The target is an NTPase from a Saprospiraceae bacterium, possibly a single domain of it: MAIYVLTGEIGSGKTTALFNEIKGQINIGGFLSPVKNQIRQFYFIRNGLYMPMEQLGEHYNTDLVVGKYIFDSKAFNLAKVQFALDWDSSLDLLVLDEFGPLEFKNQGLLPELNPYLKAAQENTKQNMLIVVRNTLMESFAKLYAVNQIIYKEDVSDFFRKVLG

The starting binder is a nanobody, numbered sequentially along its chain: QVQLVETGGGLVQAGGSLRLSCAASGNIPSFDYMGWYRQAPGKQRELVAAIFEDGSEIYADSVQGRFTISRDNAKNAVYLQMNSLTPEDTAVYFCNALSFHSSNGLDPSIYWGQGTQVTVSS

Predicted structure:
Amino acid sequence: MAIYVLTGEIGSGKTTALFNEIKGQINIGGFLSPVKNQIRQFYFIRNGLYMPMEQLGEHYNTDLVVGKYIFDSKAFNLAKVQFALDWDSSLDLLVLDEFGPLEFKNQGLLPELNPYLKAAQENTKQNMLIVVRNTLMESFAKLYAVNQIIYKEDVSDFFRKVLG
Amino acid sequence: QVQLVETGGGLVQAGGSLRLSCAASGNIPSFDYMGWYRQAPGKQRELVAAIFEDGSEIYADSVQGRFTISRDNAKNAVYLQMNSLTPEDTAVYFCNALSFHSSNGLDPSIYWGQGTQVTVSS
């Protein structure tokens, strides 16, 4: 019951560790952010859908920019909707991979998902595992109360305890 | 209370077309999202197509180019035009709508229809 954070450096294998644990589970929702075909994706756990997170080919106007990366607002719209649907389904765990620079600018997954993060930290009806880069952890902890910080090595034990 | 009612399902031969409709009734909020999901026997419910308030559309890879989603905000309705149907499209199709503007903003208002059967014969 609370917000748990999986942290570490970019490329440390956090998403892969999460994939290994969600396989075959029916009570986990939310999304992961794997790289597939050299493109960052949303992977929606409950339905298995991949959706490119970065704009490719056709250019749509968007303000979702971090450095040289231009993000697809359509993919973020689906991520927000799917997360809300999964919250309503009363699952054992929701995974949000990743809360990053866009969200700190109140873009991407925010503001729409903020009420769910606030509810998880206060009322504990829903366990959340949120992926946050180690360099952003101090900023994240200023916004939300964190019950426990875990690392890639802790992922297997964490899932065993939450699902178990 | 809001109710979503799907119509337009039925039996069609492979290569044929169907148009599904979903109309909302009751005390209807402004929907941020309307969409179609489907569930074949023994399979999990999967996203087919979604349309957002800003008009953007998303399609599952398996239906891209064959299906078209549209909405009529004045009627609070969403439609799915399904062309070039194959037996793999056989499923119960569910309409879904969501509003982030629920009271106090903690829980969204989420609505599901009862489903309409689509059967595509070979």
């Amino acid at each position: 019951m609370a917000i748990y954070v999986l942290t570490g450096e970019i490329g440390s294998g956090k998403t892969t560790a999460l994939f290994n644990e969600i396989k075959g589970q029916i009570n986990i929702g939310g999304f992961l952010s794997p790289v597939k075909n050299q493109i960052r994706q949303f992977y929606f756990i409950r339905n298995g859908l991949y959706m490119p997170m970065e704009q490719l080919g056709e250019h749509y106007n968007t303000d979702l920019v971090v450095g040289k990366y231009i993000f697809d607002s359509k993919a973020f719209n689906l991520a927000k909707v799917q997360f809300a649907l999964d919250w309503d389904s009363s699952l054992d765990l929701l995974v949000l991979d990743e809360f990053g620079p866009l969200e700190f600018k109140n873009q991407g997954l925010l503001p729409e998902l903020n009420p769910y993060l606030k509810a998880a930290q206060e009322n504990t009806k829903q366990n959340m595992l949120i992926v946050v880069r180690n360099t952003l952890m101090e900023s994240f902890a200023k916004l939300y109360a964190v019950n426990q910080i875990i690392y890639k090595e802790d992922v297997s034990d964490f899932f065993r305890k939450v699902l178990g | 209370q809001v109710q979503l009612v799907e119509t337009g399902g039925g039996l069609v031969q492979a290569g044929g077309s169907l148009r599904l409709s979903c109309a909302a009734s009751g005390n209807i909020p402004s929907f941020d999202y309307m969409g179609w999901y489907r569930q074949a026997p023994g399979k999990q419910r999967e996203l087919v197509a979604a349309i957002f308030e800003d008009g953007s559309e998303i399609y599952a890879d398996s239906v891209q180019g064959r299906f078209t989603i549209s909405r009529d905000n004045a009627k609070n309705a969403v439609y799915l035009q399904m062309n070039s149907l194959t037996p793999e499209d056989t499923a119960v199709y569910f309409c879904n709508a969501l509003s982030f503007h629920s009271s106090n903003g903690l829980d969204p208002s989420i609505y599901w229809g009862q489903g309409t059967q689509v059967t595509v014969s070979s």

The structures and binding effects that follow may be plausible, but all are computed rather than measured.

The first candidate, D54->L + P108->I, is predicted to bind less strongly than the starting design. In CDR2, D54 grazes the target's N77, whereas leucine finds no steady partner. In CDR3, P108 rests on the target's Y116, but isoleucine lies against A84 and E112. The binder shifts, gaining some contacts while its I58 leaves M51 and K74, which may be a poor exchange. The starting design remains the current lead.

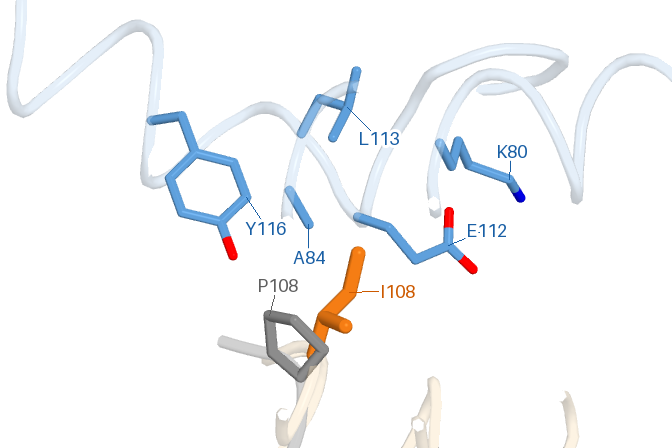
P108->I near target A84, E112 and Y116, with the old binder laid onto the new pose, the old side chain gray, the new one orange and target residues blue. In every panel, a dashed line is a polar contact in that particular model; the text follows the consensus of the predictions, so the two can differ.

Under L98->F + I110->T, predicted affinity drops sharply. Both positions are in CDR3: L98 skims the target's V81, A84 and L85, and I110 packs against L85 and D88. The variant cannot be placed reliably, so its contacts are unknown. Phenylalanine may crowd this helical surface, while threonine offers it less hydrocarbon.

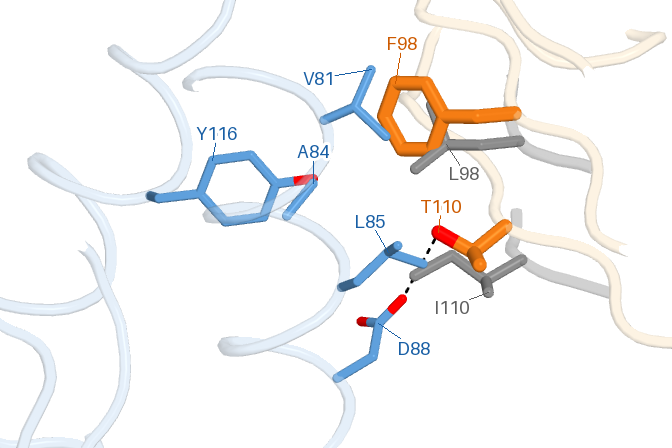
L98->F + I110->T beside target V81, A84, L85 and D88.

Adding L98->E + F100->Y is expected to make binding much weaker. The binder's F100, in CDR3, lies against the target's K80, V81 and E112. No dependable model of the new complex emerges. A charge beside the nonpolar V81, A84 and L85 could be costly, though the tyrosine hydroxyl cannot be ruled out as a cause.

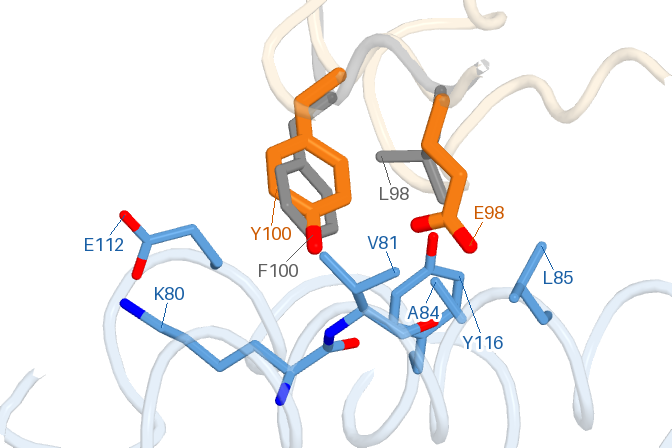
L98->E + F100->Y near target K80, V81, L85 and E112, laid onto the earlier design's pose.

With Y33->R + L106->K in place, the target is predicted to be engaged far worse than by the current lead. Y33 in CDR1 covers the target's V81, and L106 in CDR3 brushes W87, P115 and A119. The new binding geometry is uncertain, but both substitutions bring positive charge to nonpolar surfaces, a plausible penalty.

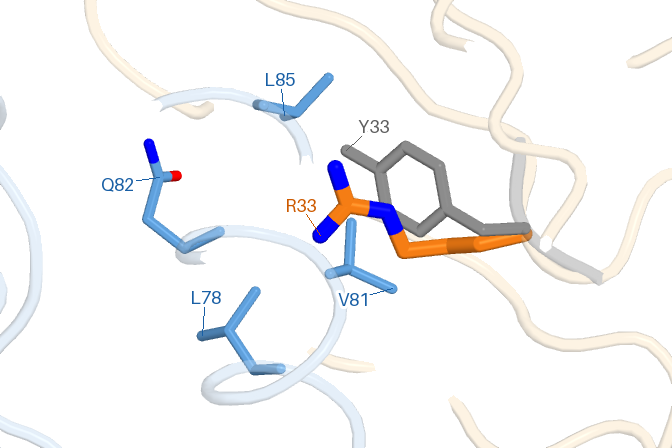
Y33->R near target L78, V81 and Q82, laid onto the earlier design's pose.

I58->T + L98->T + L106->I is flagged for a possible large loss of predicted affinity. I58 in CDR2 sits against the target's M51, K74 and L78. The threonines make positions 58 and 98 smaller and more polar, while isoleucine moves the branch point at 106. Reduced hydrophobic burial may matter, but there is no trustworthy pose to show it.

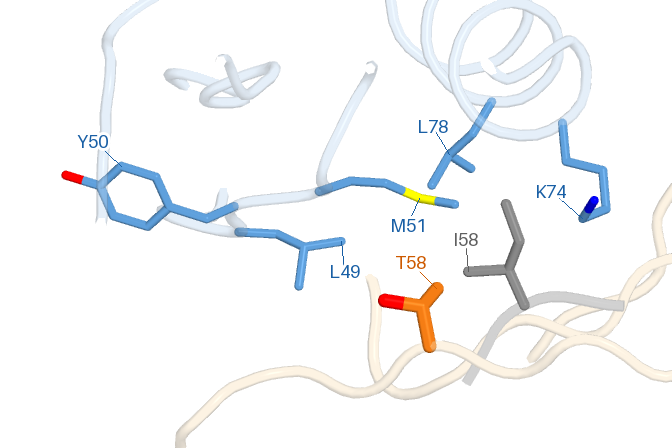
I58->T beside target M51, K74 and L78.

The E57->P + I58->L + P108->V variant is predicted to bind far less strongly than the current lead. The binder's E57 only grazes the target's K74, but proline there could distort CDR2 just as leucine reshapes the neighboring contact. Valine replaces the ring resting on Y116. The complex is too uncertain to separate these effects.

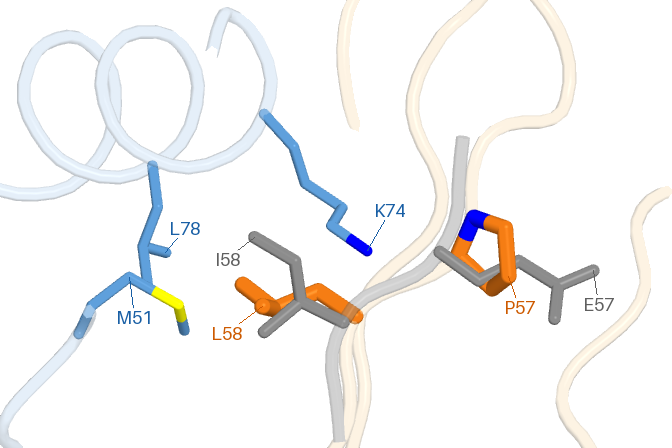
E57->P + I58->L near target M51, K74 and L78, laid onto the earlier design's pose.

Under F100->W + G105->P + P108->H, predicted affinity rises sharply. Tryptophan keeps the contacts with the target's K80, V81 and E112 and also reaches A84. P105, like the glycine before it, only skims P115. H108 lies on A84 instead of Y116, while the binder's L106 settles against P115 and Y116. A broader ring and a stiffer CDR3 could both help, though neither is tested alone. All three substitutions carry forward into the current lead.

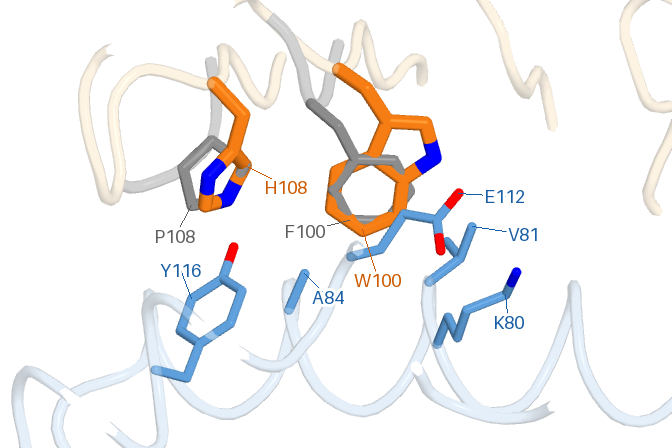
F100->W + P108->H among target K80, V81, A84, E112 and Y116.

Adding Y33->F + F52->M is expected to weaken binding. Phenylalanine at 33 keeps the tyrosine's packing on the target's L78 and V81. In CDR2, F52 covers N77 and L78, but methionine retains only N77, and the binder's S56 loses K74. A flat ring may cover this stretch of helix better than a flexible chain, although the missing hydroxyl at 33 could also count.

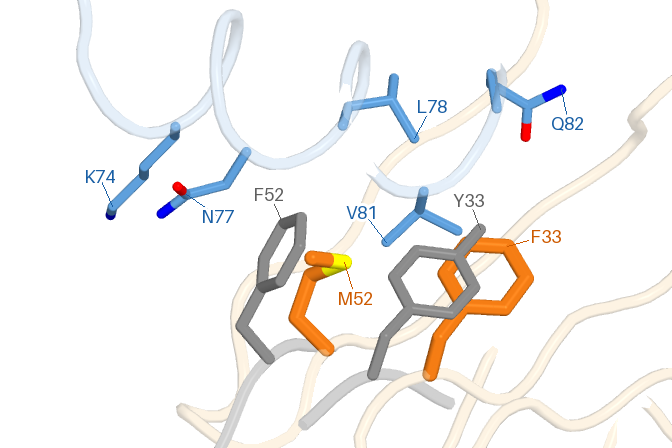
Y33->F + F52->M beside target N77, L78 and V81.

With Y33->F + W100->V + L106->M in place, modelled binding is far poorer than the current lead's. F33 keeps the target's L78 and V81 and adds N77. Valine, however, hardly reaches K80 and E112 and gives up V81 and A84, while methionine loses the leucine's hold on W87, P115 and Y116. The binder shifts, and its L47 and F52 leave L78. Diminished CDR3 packing is a likely explanation.

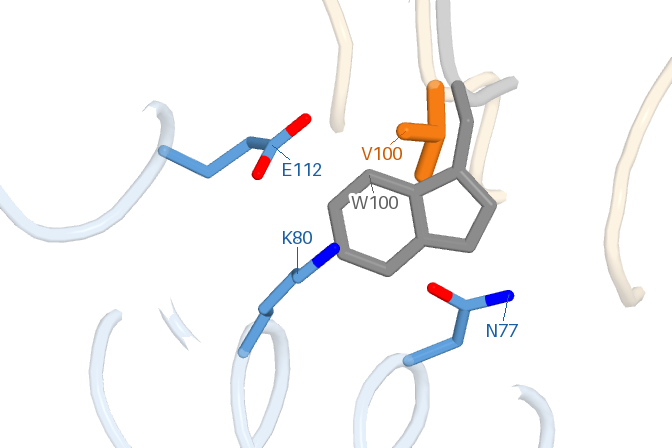
W100->V near target N77, K80 and E112, with the old binder laid onto the new pose.

S99->R + H108->S is flagged for a possible gain in predicted affinity. Neither serine nor arginine at CDR3 position 99 touches the target steadily, and S108 gives up the histidine's contact with A84. Elsewhere, the binder's Y33 gains a hydrogen bond to Q82. The substituted residues' own contacts do not explain the gain, which may be indirect. Both substitutions join the current lead.

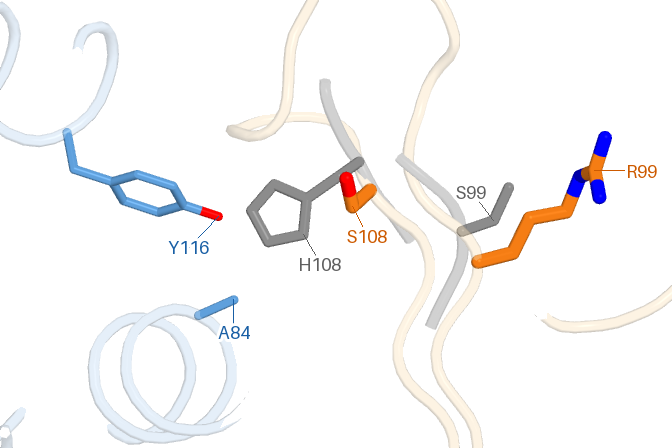
S99->R + H108->S with target A84 and Y116.

For I58->Y + L106->S, the prediction is weaker binding than the current lead's. Tyrosine keeps the target's M51 and L78 and trades K74 for L49. Serine abandons W87, P115 and Y116, and the neighboring binder residue P105 loses its backbone hydrogen bond to Y116. New packing on L85 apparently cannot make up for a loosened CDR3.

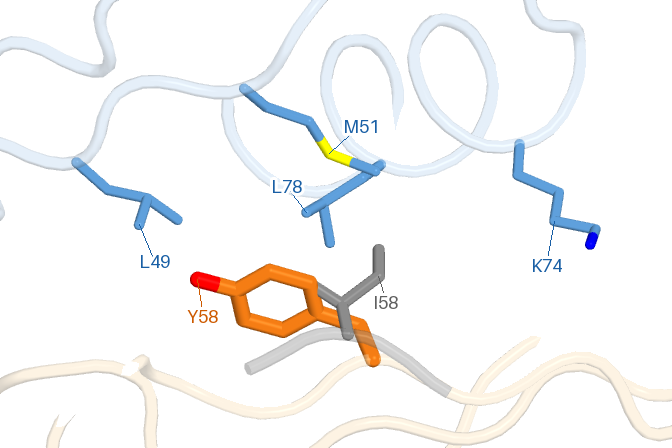
I58->Y beside target L49, M51, K74 and L78.

Under Y33->R + P105->I, computed affinity falls steeply. In the current lead, Y33 packs on the target's L78 and V81 and hydrogen-bonds to Q82, while P105 nestles against E112, P115 and Y116. The variant has no reliable placement. Arginine again seems ill suited to a mostly nonpolar patch, and isoleucine removes proline's backbone restraint.

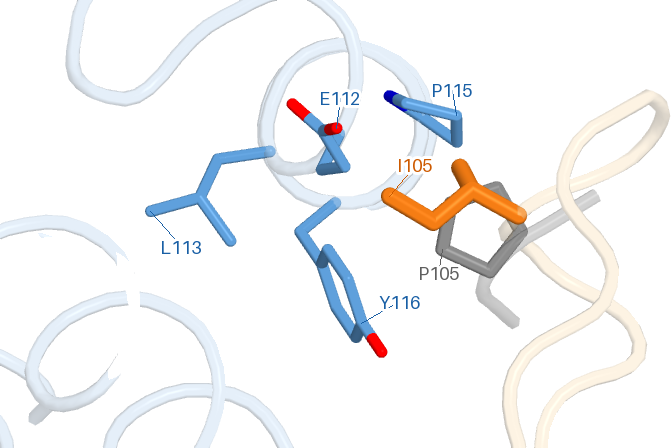
P105->I near target E112, P115 and Y116, laid onto the earlier design's pose.

Adding F52->L + L106->S + I110->R is expected to make binding much weaker. L52 keeps the target's N77 but loses L78, and S106 again has no steady partner. R110 leaves L85 but touches A84, forms a salt bridge with D88 and hydrogen-bonds to Y116. Meanwhile, the hydrogen bonds from the binder's Y33 and P105 disappear. An attractive new salt bridge apparently does not offset these losses.

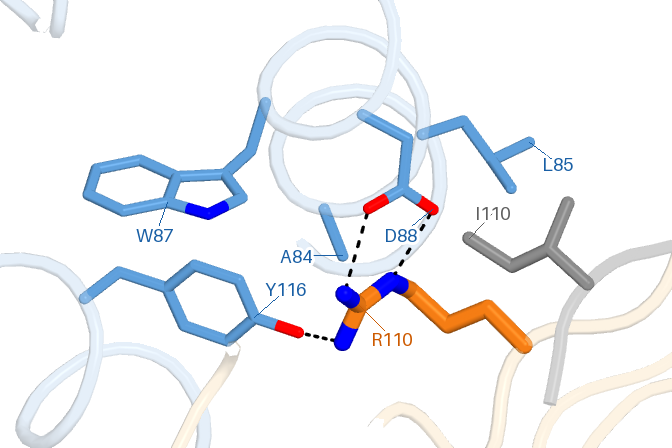
I110->R near target A84, L85, D88 and Y116.

With N96->F + P105->V in place, the target is predicted to be engaged far worse than by the current lead. N96 in CDR3 already touches the target's L85, so a bulky ring may not fit, and valine could let the loop slip from Y116. Both ideas are tentative because the pose is unresolved.

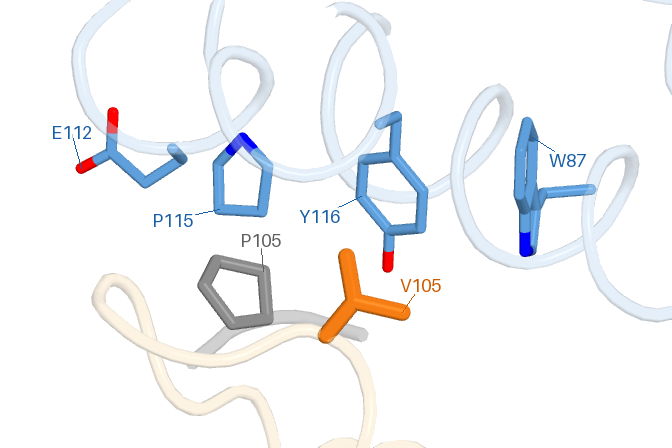
P105->V beside target W87, E112, P115 and Y116.

S56->F + L98->K + P105->G is flagged for a possible large drop in predicted affinity. Phenylalanine adds bulk where CDR2 meets the target's K74, lysine brings charge toward V81, A84 and L85, and glycine restores flexibility to CDR3. Any of these could contribute, and no credible arrangement of the complex emerges to distinguish them.

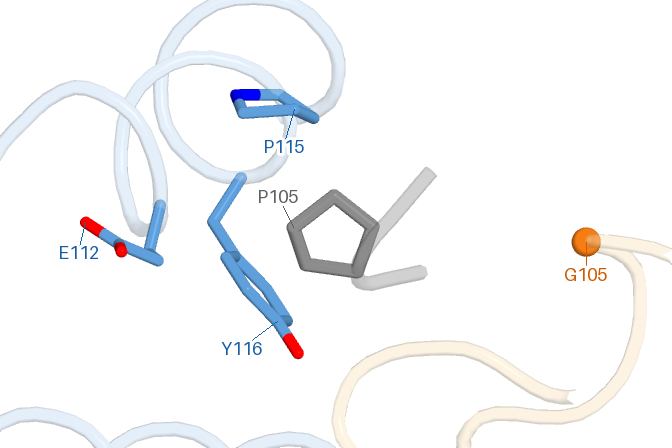
P105->G near target E112, P115 and Y116, laid onto the earlier design's pose.

The best design overall carries S99->R + F100->W + G105->P + P108->S. It is predicted to bind far better than the starting design, with a confidently modelled interface.

Its sequence is: QVQLVETGGGLVQAGGSLRLSCAASGNIPSFDYMGWYRQAPGKQRELVAAIFEDGSEIYADSVQGRFTISRDNAKNAVYLQMNSLTPEDTAVYFCNALRWHSSNPLDSSIYWGQGTQVTVSS

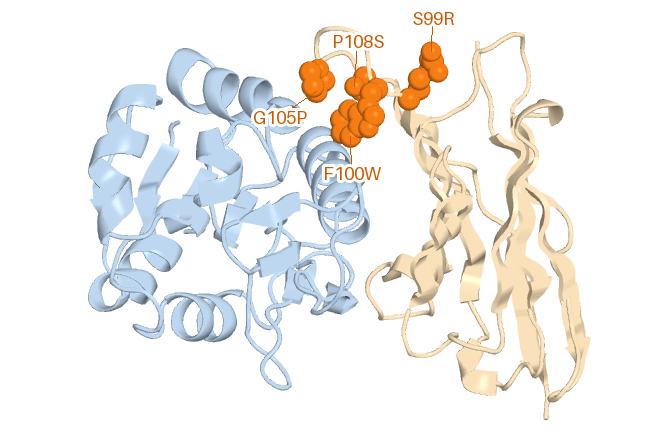
The whole final complex, with the target pale blue, the binder pale orange and side chains that differ from the start as orange spheres.

The predictions favor a binder that covers the target's exposed helical surface with aromatic and aliphatic side chains, although every candidate combines substitutions, so individual preferences remain inferences. Around the target's L78 and V81, they favor aromatic rings at binder positions 33 and 52, supported by framework L47, with I58 reaching M51. The binder's Y33 and framework Y37 hydrogen-bond to Q82, and the backbone of its E57 to K74.

In CDR3, the favored residues are a broad tryptophan at 100 over the target's K80, V81 and A84, proline at 105 and leucine at 106 against P115 and Y116, and N96 and I110 beside L85. Position 108 need not touch the target. The predictions discourage charge at 33, 98 and 106, smaller side chains at 52, 100 and 106, and replacing P105. They also suggest leaving L98 alone, since every candidate that alters it fares much worse despite its light contact.